User: The target is a bacterial DUF3850 domain-containing protein, possibly just one domain of it, and the binder is an antibody Fv.

Target sequence: MNHELKIWPQYFARVKDGTKTFEIRNNDRGFQMGDTVLLKEYVPTQVGEPGHYTGEYLARKVGYVYRAEGNSVVFSLMPLDWRVNE

Starting Fv: VH: QVQLVQSGAEVKKPGSSVKVSCKASGGSFSRYAISWVRQAPGQGLEWMGGIFLDFGTTNYAQKFQGRVTITADESTSTAYMELSSLRSEDTAVYYCARKGPGNDDDEDYVVEGFSIWGQGTTVTVSS VL: QSALTQPASVSASPGQSITISCTGTSSDFDEDYDLSWYQQHPGKAPKLLIFDANQRPSGVSHRFSGSKSGNTASLTISGLQAEDEADYYCASGGLTVPTVFGTGTKVTVL

Computed backbone of the complex, before any changes:
Amino acid sequence: MNHELKIWPQYFARVKDGTKTFEIRNNDRGFQMGDTVLLKEYVPTQVGEPGHYTGEYLARKVGYVYRAEGNSVVFSLMPLDWRVNE
Amino acid sequence: QVQLVQSGAEVKKPGSSVKVSCKASGGSFSRYAISWVRQAPGQGLEWMGGIFLDFGTTNYAQKFQGRVTITADESTSTAYMELSSLRSEDTAVYYCARKGPGNDDDEDYVVEGFSIWGQGTTVTVSS
Amino acid sequence: QSALTQPASVSASPGQSITISCTGTSSDFDEDYDLSWYQQHPGKAPKLLIFDANQRPSGVSHRFSGSKSGNTASLTISGLQAEDEADYYCASGGLTVPTVFGTGTKVTVL
């Protein structure tokens, strides 16, 4: 299954450089191991400027999934060529 | 400046296949999502499927799963939609449309909607 | 996949304002998906009017405005003109996820 998520520039940079290897979301949309996530860099709304996409994106595989209380989910971000159970 | 130019009208018999082309001119092809949208006479717009060119990821509407194949050739900047097992209700205008992350030439915001449409290709399926 | 729900038709006199609704499920209106509006004149390809719920691309009149709240999006056409007589579609989707079009609304200028 494919997912698309907005991600703020400061977090996008850390996923891009490999230091942020996970995502935390407060709305579990049924993320499952092996799903594909497109992380789309998005500048949130600011005074006098609407929120917008920068045009930068990263694709990852959903790895390990931890489901927390209150519909919160944490999942690891694997390379796109990562293979489930391999 | 970017244009999507589609192949010409087709008349087809039931049970056959049609392959419609959509050539992009005036810009990069590889960073965009190309979708195919059809419209039967007097009816609304119906999304059939699409391809995100950077990863080659395809996605199809459930209604067309198994009958539609979307491909792309980056070297010619052309996307293709092939619909098989044609029926009379497949008579429609078929559009290609582009959305995506970008405009490589400036610092303006991304337009994520289908901002560029092909001229449409009429496919008529009749005995 | 069910189409997004729009009224079949809306009509008004020149100079008036109209609002077209577009309703779907919570997954159709996911905050991470694009919500867009299209205008289509007879015999022509659709034209993008609104993206990201309320943004106008360059060259689109400020008479067109969009909003989204909950599972409903709205397109407002102010100062209605004869050339606004057309079909209007909302859509929800992304780059790698399916797009869903609305059922379409015919706007008639009286």
């Amino acid at each position: 299954m494919n997912h698309e998520l907005k991600i703020w520039p400061q977090y996008f940079a850390r996923v891009k450089d490999g230091t942020k290897t996970f995502e935390i979301r407060n709305n579990d949309r049924g993320f499952q191991m092996g799903d594909t996530v497109l992380l789309k860099e998005y500048v949130p709304t600011q005074v006098g400027e609407p929120g917008h996409y920068t045009g930068e994106y990263l694709a990852r595989k959903v790895g390990y999934v931890y489901r927390a209380e209150g519909n919160s989910v944490v999942f690891s971000l694997m390379p796109l060529d990562w293979r489930v159970n391999e | 400046q970017v244009q999507l130019v589609q192949s010409g009208a087709e008349v087809k018999k039931p049970g056959s296949s049609v392959k419609v082309s959509c050539k992009a001119s005036g810009g990069s092809f590889s960073r965009y999502a190309i979708s195919w949208v059809r419209q039967a006479p007097g009816q609304g717009l119906e999304w059939m499927g699409g391809i995100f060119l950077d990863f080659g990821t395809t996605n199809y509407a459930q209604k067309f799963q198994g009958r539609v194949t979307i491909t792309a050739d980056e070297s010619t900047s052309t996307a293709y939609m092939e619909l098989s097992s044609l029926r009379s209700e497949d008579t429609a205008v078929y559009y290609c449309a582009r959305k995506g992350p970008g405009n490589d030439d400036d610092e303006d915001y991304v337009v994520e909607g289908f901002s560029i449409w092909g001229q449409g290709t009429t496919v008529t399926v009749s005995s | 996949q069910s189409a997004l729900t729009q009224p079949a038709s809306v009509s008004a006199s020149p100079g008036q304002s109209i609002t077209i609704s577009c309703t779907g499920t919570s997954s159709d209106f996911d905050e991470d998906y694009d919500l867009s509006w299209y205008q289509q004149h007879p015999g022509k390809a659709p034209k993008l009017l609104i993206f990201d719920a309320n943004q106008r691309p360059s060259g689109v009149s400020h008479r067109f405005s969009g909003s989204k709240s909950g599972n409903t999006a709205s397109l407002t056409i102010s100062g209605l003109q004869a050339e606004d007589e057309a079909d209007y579609y909302c859509a929800s989707g992304g780059l790698t996820v399916p797009t869903v079009f609305g059922t379409g609304t015919k706007v008639t200028v009286l």

Where do they meet?

Expert: VL sits against the target's N2–K6 strand and R29, while VH covers the P50–G55 loop and Y57. Target L38 and K40 also take part. Numbering is sequential along each chain; binder residues are marked VH or VL, and the rest are the target's. All structures and outcomes here come from computational prediction, and none is measured.

User: VL G94, in CDR-L3, only grazes E4. What does G94R do?

Expert: It ranks far worse than the starting design, which remains the incumbent. No reliable pose emerges, so the cause is uncertain, but the loop may need glycine's small size or flexibility.

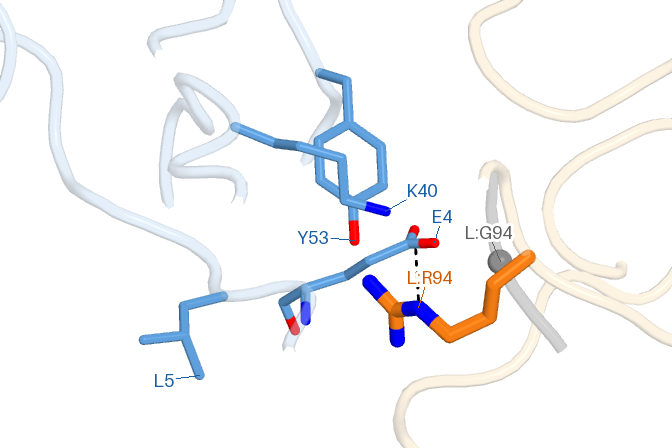
VL G94R beside target E4, L5, K40 and Y53, with the old side chain gray, the new one orange and target residues blue. The close-ups each come from a single predicted structure, whose polar contacts are dashed; the description keeps to bonds found in a majority of the models.

User: VL E31, in CDR-L1, makes a backbone hydrogen bond to K6. What about E31H?

Expert: Predicted affinity is lower. Histidine keeps that bond, while VH F55 trades contact with Y57 for T36. The local contacts don't explain the decline, though negative charge may help near K6 and R29.

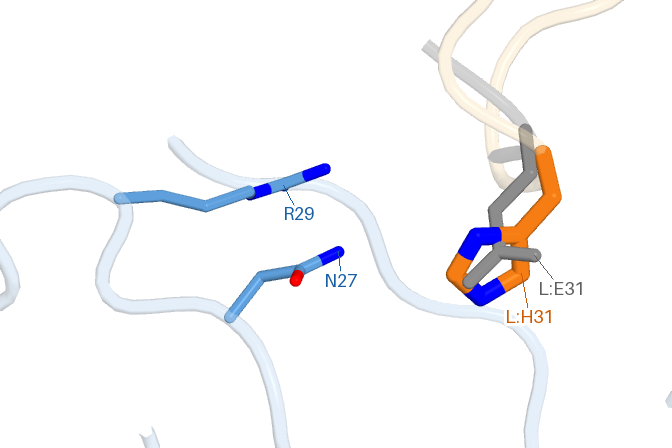
VL E31H with target N27 and R29.

User: In CDR-H2, VH F52 rests against L38 and Y57, and VH D54 hydrogen-bonds to Y57. VL Q55 contacts P50. What if VH F52I, VH D54T and VL Q55M come together?

Expert: The modelled interface deteriorates sharply, leaving no dependable pose. Altering both CDR-H2 partners of Y57 could be responsible, but this variant cannot separate the three mutations.

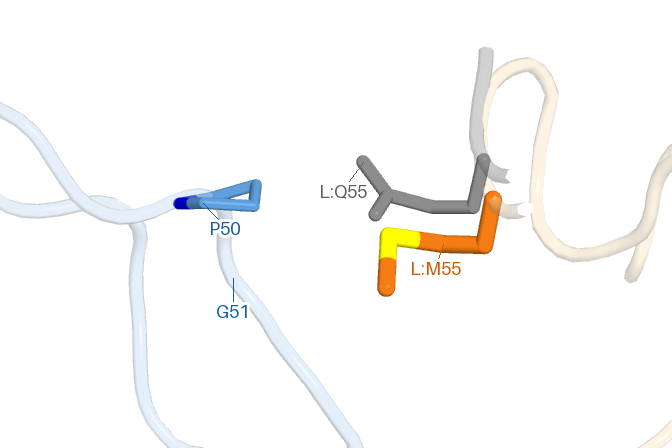
VL Q55M with target P50 and G51.

User: How does VL E31L fare, at the residue whose backbone bonds to K6?

Expert: It ranks worse. The backbone bond again survives, and VH R31 even gains a salt bridge to E56. Histidine and leucine both remove the acid, so longer-range attraction to this basic patch is a plausible inference.

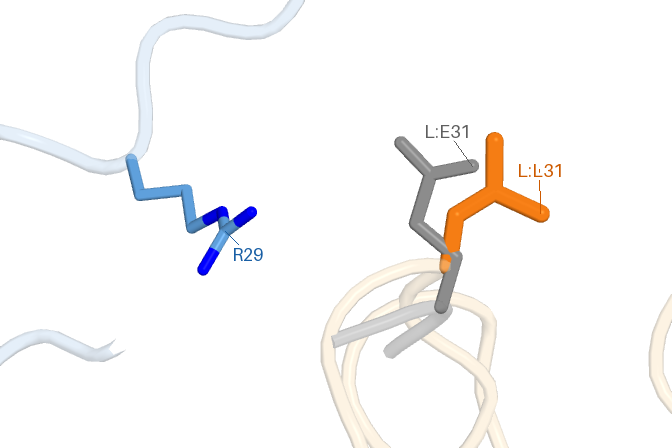
VL E31L with target R29.

User: And VH F52L alone, replacing the ring that lies against L38 and Y57?

Expert: It is predicted to diminish binding. Leucine reaches Y57 but not L38, and VH V110 loses Y53, although VL L95 picks up Y57. The broader aromatic ring probably fills this space better.

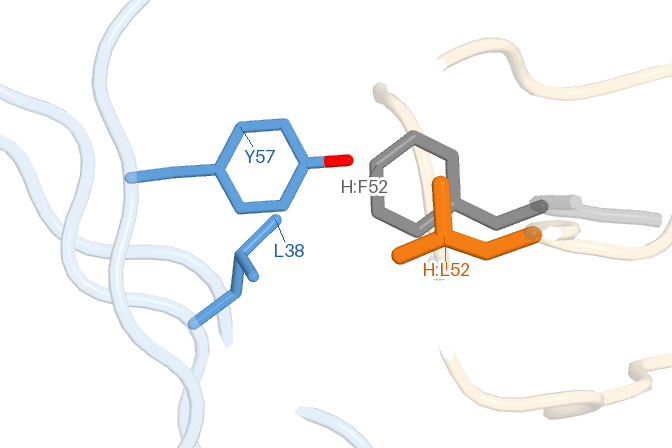
VH F52L with target L38 and Y57.

User: VH E112, in CDR-H3, forms a salt bridge with K40 and leans on Y53. What happens with E112Y?

Expert: Predicted affinity is higher, and this variant becomes the incumbent. Tyrosine lies against both K40 and Y53, and VL D30 adds a hydrogen bond to N27. Covering lysine's hydrocarbon stem and the neighboring ring seems worth more than an exposed charge pair.

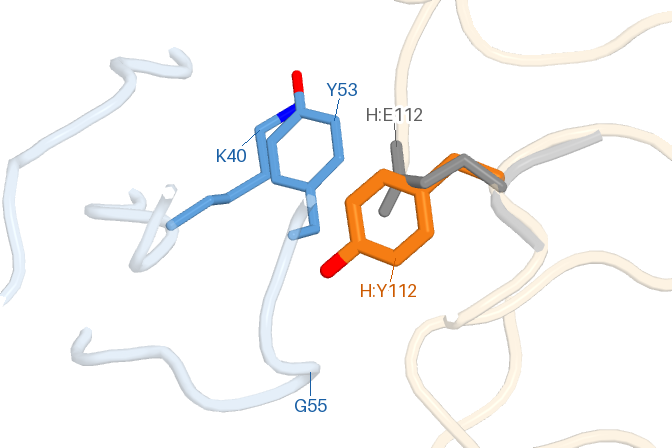
VH E112Y with target K40, Y53 and G55.

User: VL D32 contacts L5, hydrogen-bonds to the K6 backbone and forms a salt bridge with R29. What does D32S change?

Expert: The ranking is about level, so the incumbent stays. Serine gives up the salt bridge but keeps the L5 contact and K6 bond, and adds a backbone bond to Y53. A small polar residue apparently does most of the job.

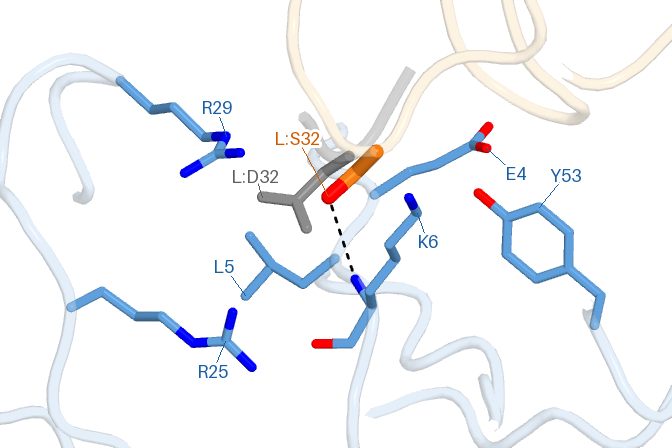
VL D32S with target E4, L5, K6, R25, R29 and Y53.

User: VH D54 both touches Y57 and hydrogen-bonds to it. How about D54I?

Expert: That is computed to be strongly unfavorable. Isoleucine still touches Y57, but the hydrogen bond is gone, and new contacts elsewhere don't compensate. The tyrosine likely needs a polar partner here.

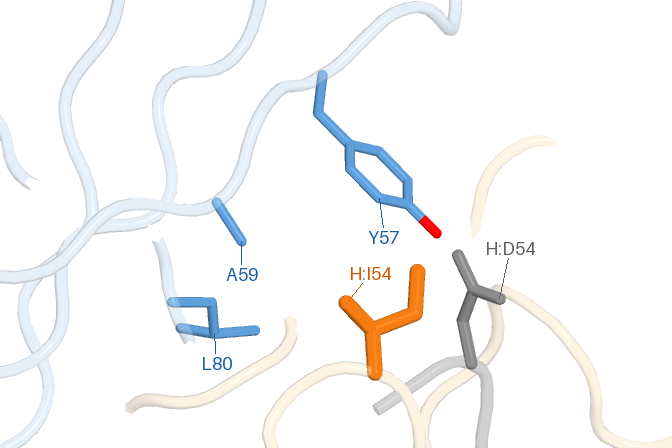
VH D54I with target Y57, A59 and L80.

User: VL T96 makes backbone bonds to N2 and E4, plus a side-chain hydrogen bond to E4. What comes of T96I?

Expert: The modelled interface improves, and the mutation joins VH E112Y in the incumbent. Isoleucine keeps both backbone bonds and nestles against N2, E4 and L38. Being beta-branched like threonine, it probably preserves the backbone shape, with extra nonpolar contact outweighing the lost hydroxyl.

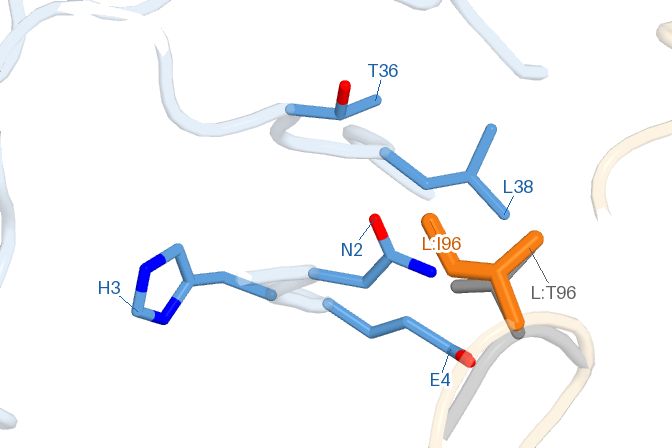
VL T96I with target N2, H3, E4, T36 and L38.

User: VH R31 bonds to the G55 backbone and contacts Y57, VH V110 sits on G55, and VL Q55 now just brushes P50 and G51. What about VH R31K, VH V110F and VL Q55R together?

Expert: The combination ranks worse. Lysine loses the G55 bond, and arginine hardly reaches Y53. Phenylalanine covers G55 and Y57 while VH P101 loses both, which suggests crowding, though no single mutation is isolated.

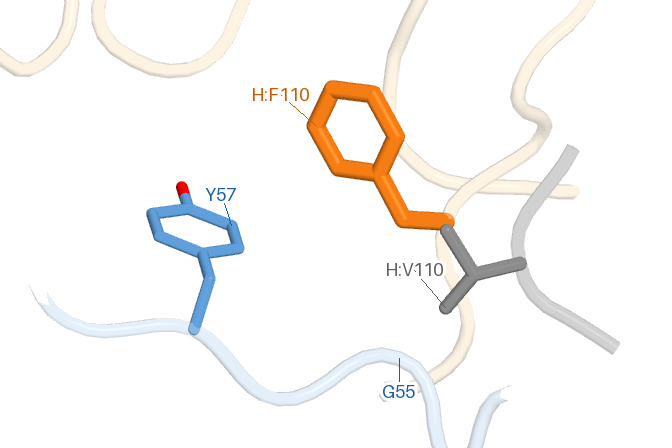
VH V110F with target G55 and Y57, the old binder overlaid on the new pose.

User: What does VL Q55R do alone, in place of that glancing contact with P50 and G51?

Expert: Predicted affinity is essentially unchanged, and the incumbent stands. Arginine only skims G51 and H52, so this position seems peripheral. The previous decline therefore more likely involves the VH mutations.

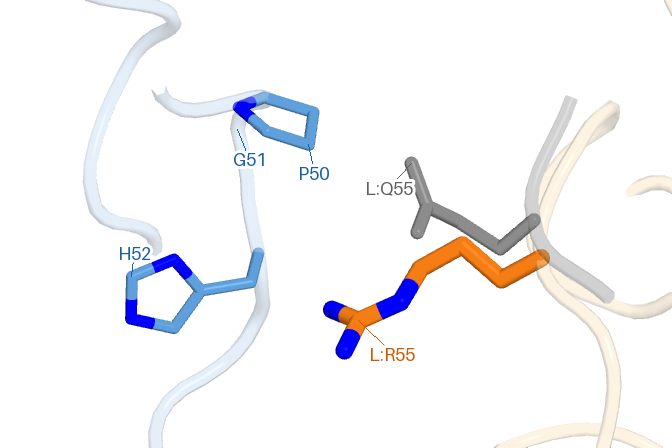
VL Q55R with target P50, G51 and H52.

User: VH F55 lies on Y57, A59 and L80, while VL F29 and VL Y33 have no consistent target contact. How do VH F55L, VL F29M and VL Y33L fare together?

Expert: They are predicted to boost binding, and all three enter the incumbent. VH L55 keeps only A59, VL M29 stays off the target, and VL L33 grazes E4. Elsewhere, VH Y109 gains a hydrogen bond to E49 and VL D32 closes against K6, while VH F52 loses L38, so that contact is evidently dispensable here. The loops may settle better with less bulk, but the credit cannot be divided.

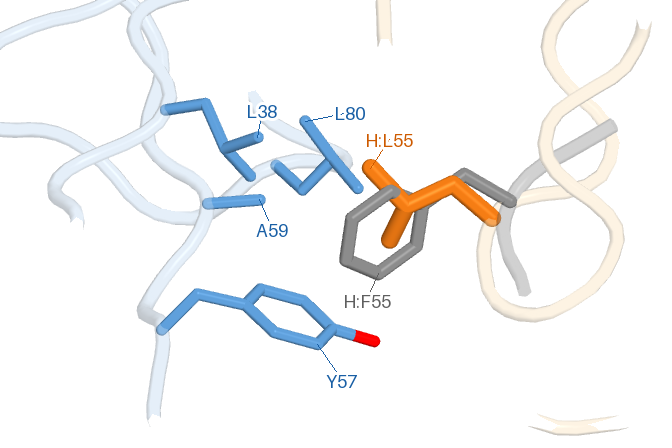
VH F55L with target L38, Y57, A59 and L80.

User: VH Y109 bonds to E49 and rests on P50 and H52. VL D32 engages L5, K6 and R29, and VL L95 contacts L38. What follows from VH Y109F, VL D32R and VL L95F?

Expert: Predicted affinity is much lower. VH F109 loses the E49 bond. VL R32 pairs with D28 but loses K6 and puts positive charge beside R29. VL F95 extends to K40, which VH Y112 no longer contacts. Repulsion, crowding and the missing bonds could each contribute.

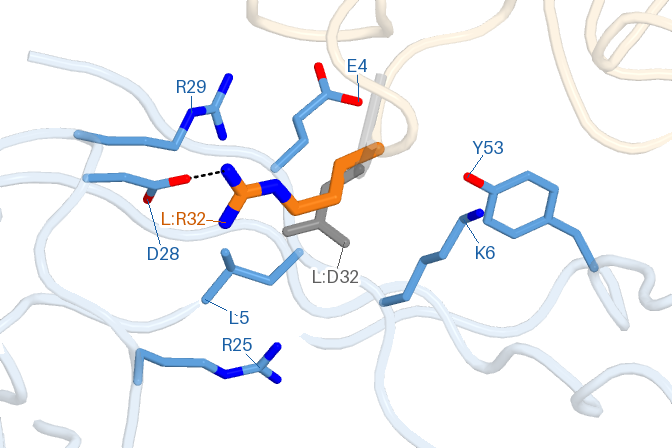
VL D32R with target E4, L5, K6, R25, D28, R29 and Y53.

User: Consider VH R31S, VH D54L and VH Y112F. The old residues bond to the G55 backbone, bond to Y57, and cover K40 and Y53, respectively.

Expert: This variant is computed to be unfavorable. Serine has no lasting contact, and leucine touches Y57 without a hydrogen bond, while phenylalanine retains K40 and Y53. The two lost bonds are the likelier cause, in line with VH D54I, but the effects are entangled.

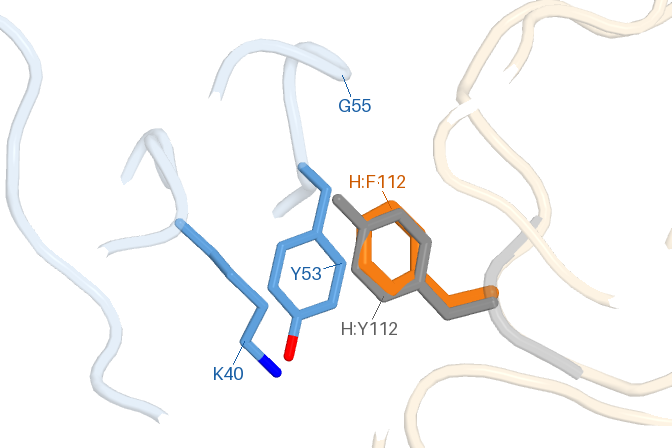
VH Y112F with target K40, Y53 and G55.

User: VL V97 runs along N2, H3 and E4. What if VL V97W comes with VH Y109R and VL D32S, replacing the partners of E49, P50 and H52, and of L5, K6 and R29?

Expert: The modelled interface deteriorates. VH R109 makes no stable contact, VL S32 hydrogen-bonds to R29 in place of the salt bridge, and VL W97 swaps H3 for M1. Since VL D32S was neutral in an earlier background, suspicion falls on the other two, especially the loss of VH Y109's contacts.

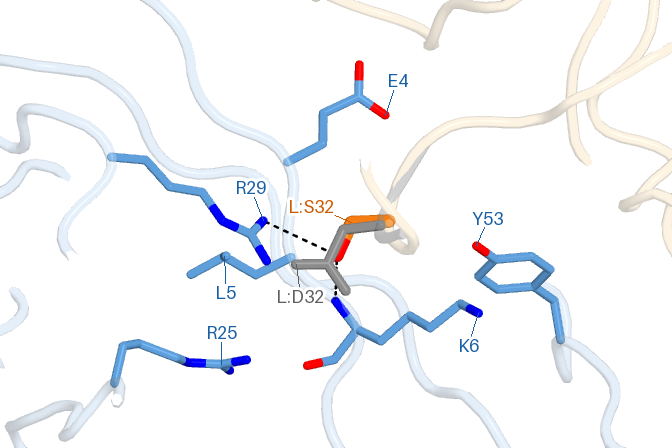
VL D32S with target E4, L5, K6, R25, R29 and Y53.

User: Which design is best overall?

Expert: The incumbent carrying VH F55L, VH E112Y, VL F29M, VL Y33L and VL T96I. It ranks far better than the start, and its interface is confidently predicted.

Final Fv: VH: QVQLVQSGAEVKKPGSSVKVSCKASGGSFSRYAISWVRQAPGQGLEWMGGIFLDLGTTNYAQKFQGRVTITADESTSTAYMELSSLRSEDTAVYYCARKGPGNDDDEDYVVYGFSIWGQGTTVTVSS VL: QSALTQPASVSASPGQSITISCTGTSSDMDEDLDLSWYQQHPGKAPKLLIFDANQRPSGVSHRFSGSKSGNTASLTISGLQAEDEADYYCASGGLIVPTVFGTGTKVTVL

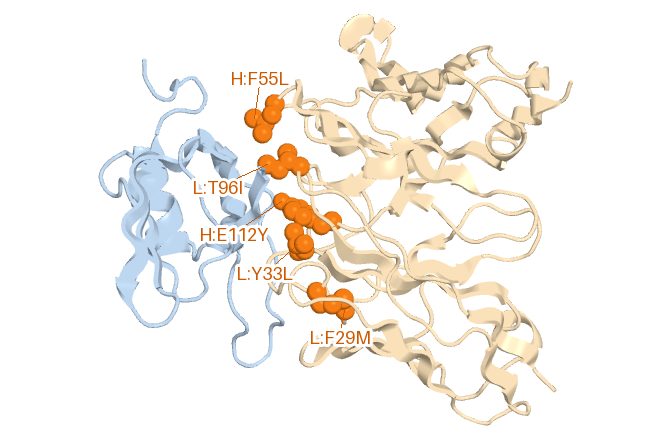
The whole final complex, with the target pale blue, the binder pale orange and side chains that differ from the start as orange spheres.

User: So what does this target want from a binder?

Expert: The predictions favor backbone bonds from VL L95, VL I96 and VL V97 to the N2–E4 strand, with a branched nonpolar side chain at VL 96 reaching L38. Near K6 and R29, they favor glutamate at VL 31 and a small polar residue, aspartate or serine, at VL 32.

In VH, they favor an aromatic ring at 112 over K40 and Y53, and phenylalanine at 52 with a hydrogen-bonding aspartate at 54 against Y57. VH R31 on the G55 backbone and VH Y109 on E49, P50 and H52 look worth keeping, though they change only in combinations. The smaller residues at VH 55, VL 29 and VL 33 are supported as a set, and VL 55 tolerates arginine.

The predictions argue against arginine at VL 94, nonpolar replacements for VH D54 and removing the acid at VL 31. More tentatively, they also disfavor positive charge at VL 32 and extra bulk at VH 110 or VL 95.